Designing a nanobody against Apoptosis inhibitor 5

The starting design is a nanobody that sits against a helical surface of Apoptosis inhibitor 5, using all three CDR loops and part of its framework. No binder here has been made or tested, and both structures and binding effects are predictions.

Target sequence: MPTVEELYRNYGILADATEQVGQHKDAYQVILDGVKGGTKEKKLAAQFIQKFFKHFPELADSAINAQLDLCEDEDVSIRWQAIKELVPNRKRSMSRLYIVTLLI

Starting nanobody: QVQLVESGGGLVQPRGSLRLSCAASGFTVSGKVVSWYRQAPGKEREMVSTIFGEDNMTNYSDSVKGRFTISRDNAKNTVYLHMNSLKPEDTAVYYCNAVRGYKNPWGQGTQVTVSS

Predicted starting complex, target first:
């Protein structure tokens, strides 16, 4: 299971990739695996999953399921973090992850 | 060449303030993961604060939450740590670190000493 440091490292790989984000499926998978960690790992995963979701259509079902698991976590702070990431910005169109999650 | 240079450390009285700088060269800090760590004598290095994403999301350790603020100036390619309400237990060498793939460049550190 990934640690806090491993989650930040794999987020950093994706953030550094610019136009080649989709080539780093392994890094995104580590982020998804964060939902199986402790409280700190789950909170980071909740923030990270949506940021790169559009770049990994082949992992979309896994990402949606991972975020839904966090929305149903026993810890209220984790649920709030996960739901907060699904609420669209008032000045922007709705998140693709948010829309897909609502349809499921 | 990728490099991070920390500065802004010094001697300060309790309840004082300092601003640390982490100036990056050889890569851009915009959107990236940049963390401040500190290491006090005889202790393990600990993460203090992290800034990440294009929207400048931030996290803080419990020991500094409410007192420290991390920020980023993309025009100067620099990350800051604003430290307020300083305590003697904040005495440490402070390091910034940019998370870039497998290899993460470290700066040389800057000493912060809170007297008394």
């Amino acid at each position: 299971m990934p640690t806090v440091e491993e989650l930040y490292r794999n987020y950093g790989i994706l953030a550094d990739a610019t136009e080649q984000v989709g080539q780093h499926k392994d890094a995104y998978q580590v982020i998804l695996d964060g939902v199986k960690g402790g409280t700190k790992e789950k909170k980071l995963a909740a923030q990270f999953i949506q940021k790169f979701f559009k770049h990994f259509p082949e992992l979309a079902d896994s990402a949606i399921n991972a975020q839904l698991d966090l929305c149903e976590d026993e810890d209220v702070s984790i649920r709030w973090q996960a739901i907060k990431e699904l609420v669209p910005n008032r000045k922007r169109s709705m998140s693709r992850l948010y829309i897909v999650t609502l349809l499921i | 060449q990728v490099q991070l240079v920390e500065s802004g450390g010094g001697l300060v009285q309790p309840r004082g303030s300092l601003r640390l700088s982490c100036a990056a060269s050889g890569f851009t800090v915009s959107g990236k993961v940049v963390s401040w760590y500190r290491q006090a004598p005889g202790k393990e290095r600990e993460m203090v604060s992290t800034i990440f994403g294009e929207d400048n999301m931030t996290n803080y350790s419990d020991s500094v939450k409410g007192r420290f603020t991390i920020s980023r100036d993309n025009a100067k390619n620099t990350v800051y740590l604003h430290m307020n309400s300083l305590k003697p237990e904040d005495t440490a060498v402070y390091y910034c670190n940019a998370v870039r793939g497998y290899k993460n460049p470290w700066g040389q550190g800057t000493q912060v000493t809170v007297s008394s």

Numbering runs sequentially along each chain, not by an antibody scheme. Binder V33, M47, T50 and F52 surround target Y8, to which binder N59 makes a hydrogen bond. Binder V99 rests against target R9, and binder Y37 hydrogen-bonds to target E5. Salt bridges join binder K32 and R100 to target D16, and binder D55 to target K51. Each candidate makes swaps in the current lead, initially this design, and is compared with it.

What happens when V99F and K103G are made together in CDR3?

Result: The pair is predicted to strengthen binding and is carried forward. Valine at 99 touches only target R9, whereas the larger phenylalanine also reaches target Y8. Position 103 has no lasting contact either way, so the ring is the likelier cause, though this candidate cannot separate the swaps.

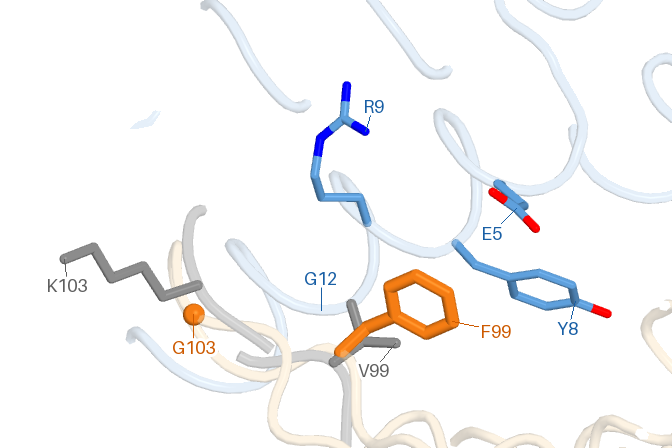
V99F and K103G with target E5, Y8, R9 and G12, showing old side chains in gray, new ones in orange and target residues in blue. Dashes in these pictures mark polar contacts in a single prediction; some don't hold up in repeat predictions, and the text doesn't count them.

How does T50Y in CDR2 fare alongside G101F in CDR3?

Result: These swaps are predicted to weaken binding greatly. In the current lead, T50 lies against target Y8 and the G101 backbone hydrogen-bonds to target D16. The candidate cannot be placed reliably on the target. Crowding by either large ring is plausible.

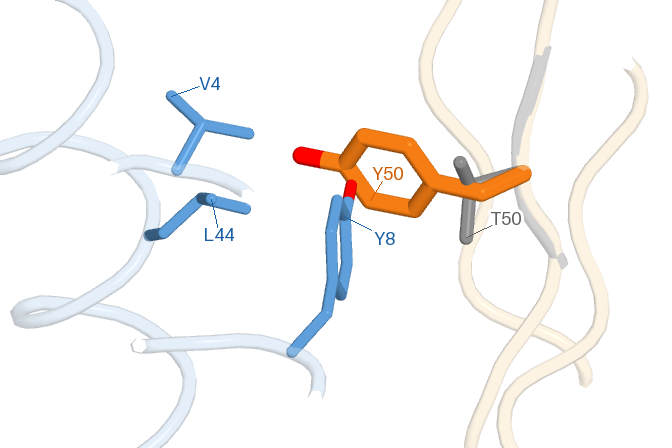
T50Y laid onto the earlier design's pose, with target V4, Y8 and L44.

What about F52S with D55L, both in CDR2?

Result: Much weaker binding is predicted. Serine lacks the ring that covers target Y8, Y11 and F48, and leucine lacks the charge that pairs with target K51. No dependable pose emerges, and either loss could be responsible.

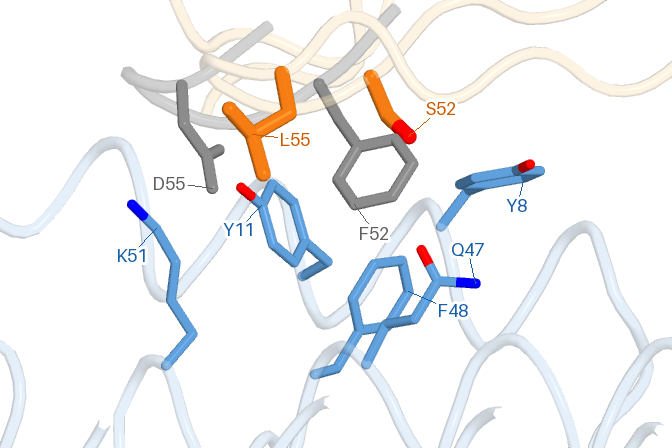
F52S and D55L with target Y8, Y11, Q47, F48 and K51.

What does T58S do in CDR2?

Result: It is predicted to strengthen binding, and this candidate becomes the current lead. The swap removes a methyl group and keeps the hydroxyl. Neither residue holds a contact with the target, so the contacts leave the gain unexplained.

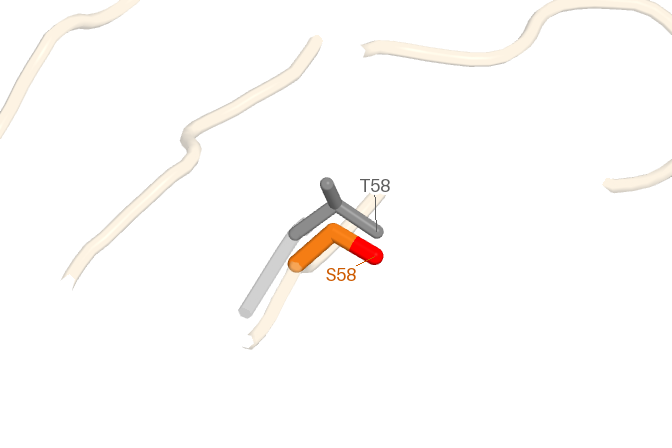
T58S, with no target residue close enough to draw.

How does CDR3 respond to G101R?

Result: The swap is predicted to weaken binding. Glycine grazes target R9, G12, I13 and D16. Arginine leans on target I13 and has a backbone hydrogen bond to D16, while binder K32 picks up target A15. These contacts do not explain the loss, but the loop may need glycine's flexibility.

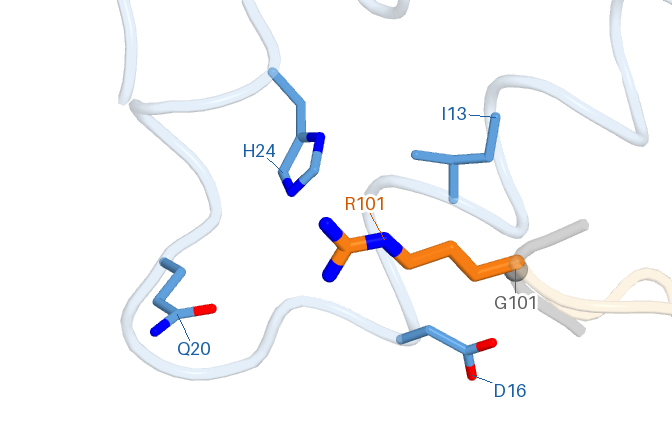
G101R with target I13, D16, Q20 and H24.

What follows from F99T in CDR3?

Result: Binding is predicted to weaken. Threonine stays against target R9 but gives up Y8, and binder Y37 loses its hydrogen bond to target E5. A short polar side chain apparently cannot span the surface that the ring covers.

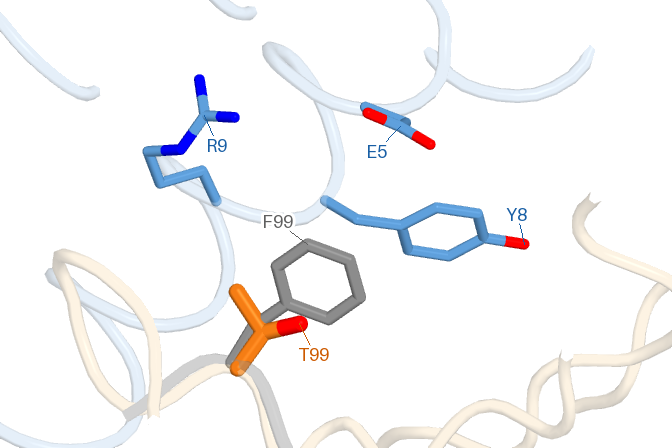
F99T with target E5, Y8 and R9.

And R100L, next along the loop?

Result: This swap is predicted to strengthen binding and joins the current lead. Despite its salt bridge in the starting design, arginine by now only brushes target D16. Leucine lightly touches target G12 and D16, and binder F99 gains contact with target E5. The benefit may come from how the neighboring ring settles.

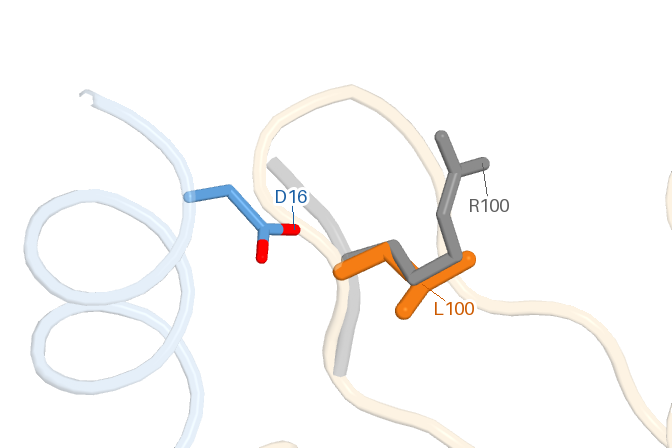
R100L with target D16.

What is the effect of N104E in CDR3?

Result: Predicted binding is essentially unchanged, so the swap is not kept. Asparagine has no stable contact, while glutamate lies against target R9 and forms a salt bridge with it. The cost of drawing both charges out of water may cancel their attraction.

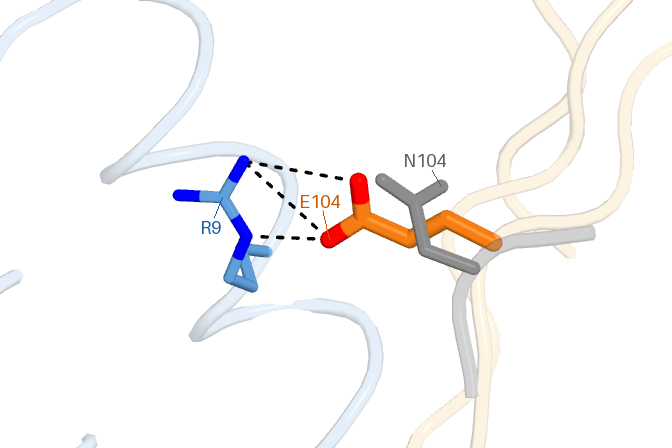
N104E with target R9.

How does F99L compare with the current lead?

Result: It is predicted to weaken binding sharply. Phenylalanine spans target E5, Y8 and R9, but leucine keeps only Y8. Binder Y37 loses its hold on target E5, and binder M47 leaves target V4, although binder Y102 gains target D16. Hydrophobic character alone seems insufficient here.

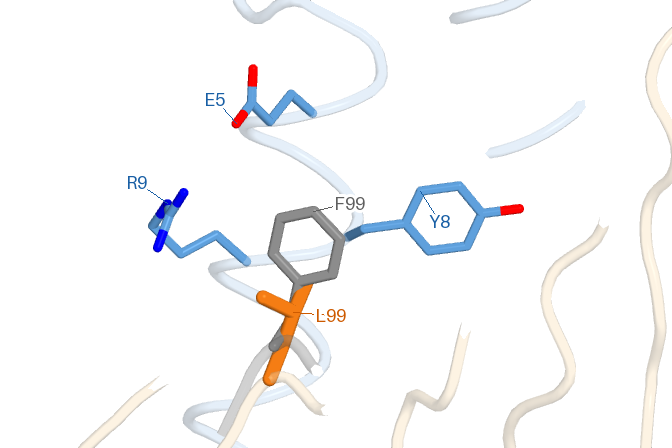
F99L with target E5, Y8 and R9.

What comes of T50V in CDR2?

Result: A large weakening of binding is predicted. Both residues sit against target Y8, though binder M47 loses contact with target V4. Valine has nearly threonine's shape, with a methyl replacing the hydroxyl, which suggests that the hydroxyl matters in a way the contacts do not reveal.

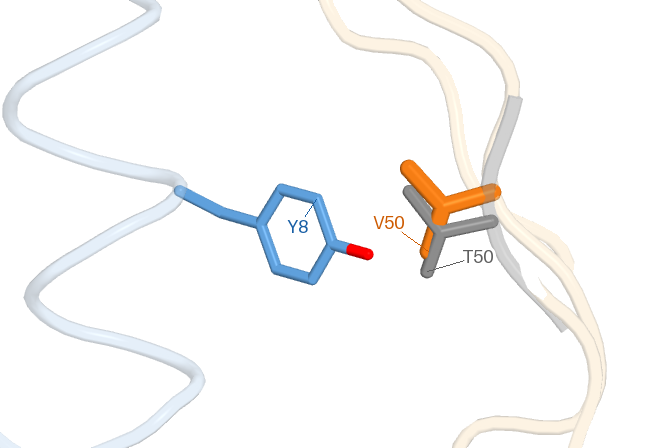
T50V with target Y8.

What does F99V do in CDR3?

Result: Restoring the original valine is predicted to weaken binding greatly. It touches target R9 and G12 but misses E5 and Y8. Binder Y37 also lets go of target E5, while binder K32 gains a salt bridge to target D16. Because G103 stays in place, this candidate isolates the value of phenylalanine.

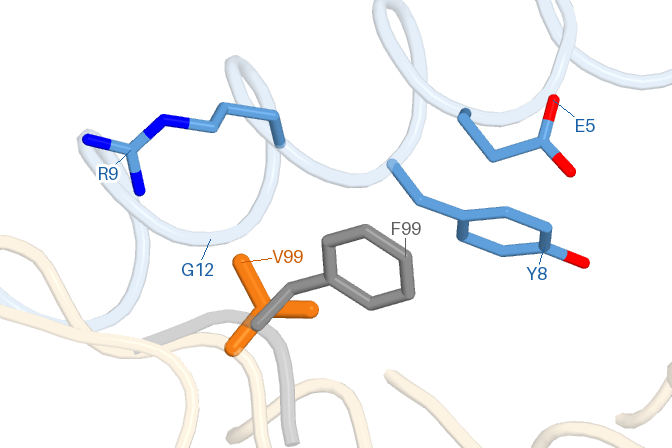
F99V with target E5, Y8, R9 and G12.

How does V34M in CDR1 fare?

Result: Binding is predicted to stay about level, and the current lead stands. Neither side chain engages the target consistently. A new backbone hydrogen bond between binder L100 and target R9 brings no evident benefit.

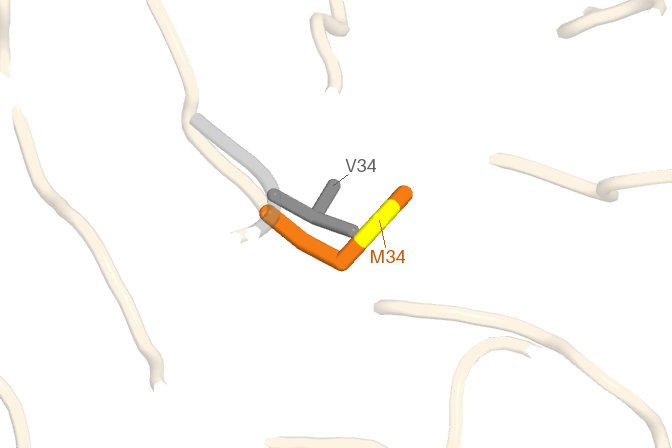
V34M, with no target residue near enough to show.

What if V34M and N104E are combined?

Result: The pair makes little difference to predicted binding and is not kept. Position 34 still has no regular target partner, and glutamate at 104 again adds a salt bridge to target R9. Swaps that are neutral separately remain neutral together here.

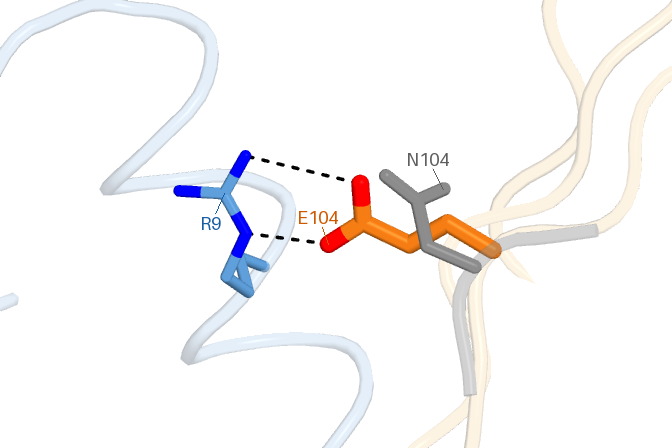
N104E in the combined candidate, with target R9.

What about V29I in CDR1?

Result: No appreciable change in binding is predicted, so valine stays. Neither it nor the slightly larger isoleucine maintains a target contact. Binder K32 gains a salt bridge to target D16, to no apparent advantage.

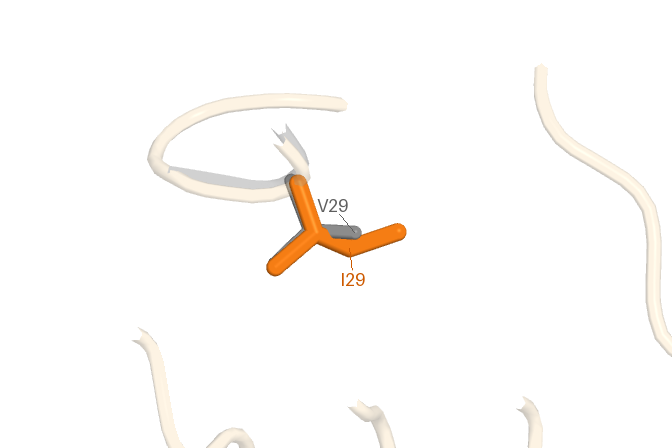
V29I, with no target residue within drawing distance.

What happens with F99H in CDR3?

Result: Histidine is predicted to weaken binding. It retains target Y8 but loses E5 and R9. Its smaller, more polar ring seems only a partial substitute for phenylalanine's broad face.

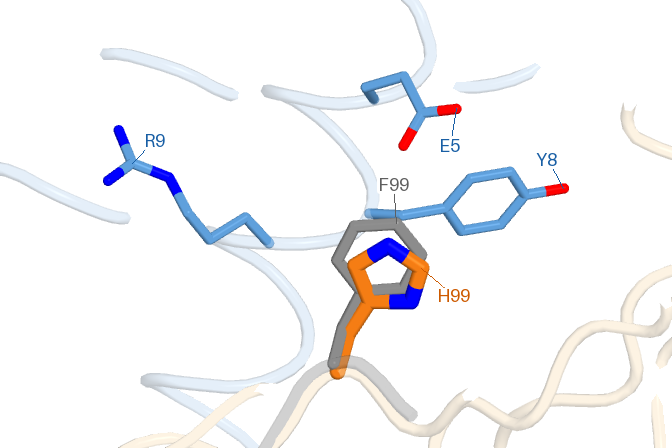
F99H with target E5, Y8 and R9.

How does CDR1 respond to V33I?

Result: This swap is predicted to weaken binding severely. Isoleucine meets target Y8 and Y11 as valine does, but binder F52 loses both, and the salt bridge from binder D55 to target K51 disappears. The extra carbon probably pushes CDR2 out of position.

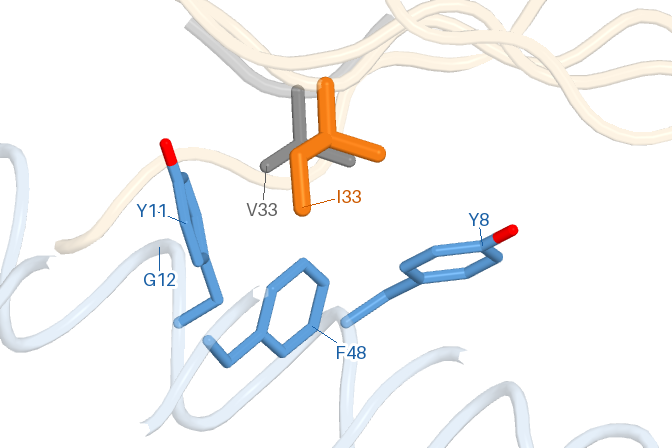
V33I with target Y8, Y11, G12 and F48.

What does G101P do in CDR3?

Result: Weaker binding is predicted. Proline rests against target D16, but glycine's backbone hydrogen bond to that residue is gone. Proline has no backbone NH and stiffens the loop. Since arginine makes that bond and also falls short, glycine's small size or flexibility is the likelier common explanation.

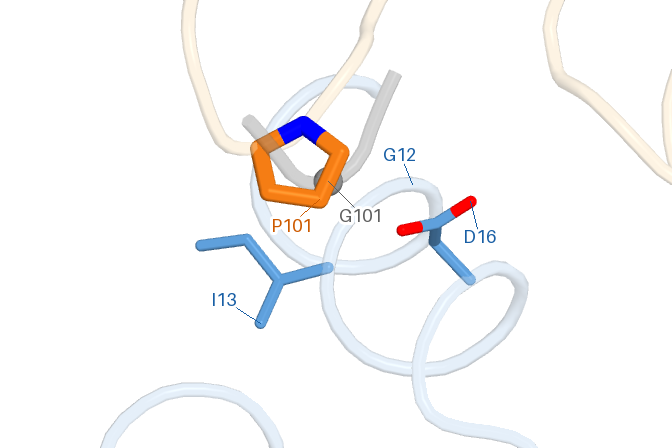
G101P with target G12, I13 and D16.

The best design overall carries T58S, V99F, R100L and K103G. It is predicted to bind far more strongly than the starting design, and its interface is modelled with confidence.

Final nanobody: QVQLVESGGGLVQPRGSLRLSCAASGFTVSGKVVSWYRQAPGKEREMVSTIFGEDNMSNYSDSVKGRFTISRDNAKNTVYLHMNSLKPEDTAVYYCNAFLGYGNPWGQGTQVTVSS

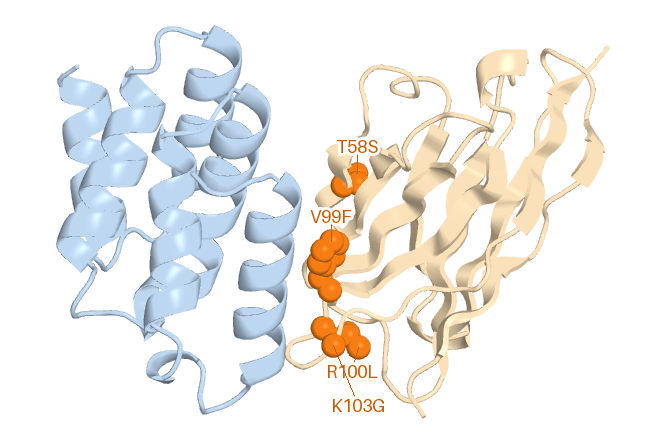
The whole final complex, with the target in pale blue, the binder in pale orange and side chains that differ from the start as orange spheres.

For this target, the predictions favor a close fit around its Y8. On the binder, that means phenylalanine at 99, spanning target E5, Y8 and R9, with compact valine at 33 and hydroxyl-bearing threonine at 50. They also favor keeping aromatic F52 against target Y8, Y11, Q47 and F48 and acidic D55 opposite target K51, though these two are only changed together. Binder Y37, M47, M57 and N59 supply further packing and hydrogen bonds but are never varied.

Near target D16, the predictions prefer binder glycine at 101 and leucine over arginine at 100, and away from the contacts they prefer serine at 58. They argue against smaller side chains at 99, extra bulk at 33 or 101, and loss of the hydroxyl at 50, and they give no reward for an added salt bridge to target R9.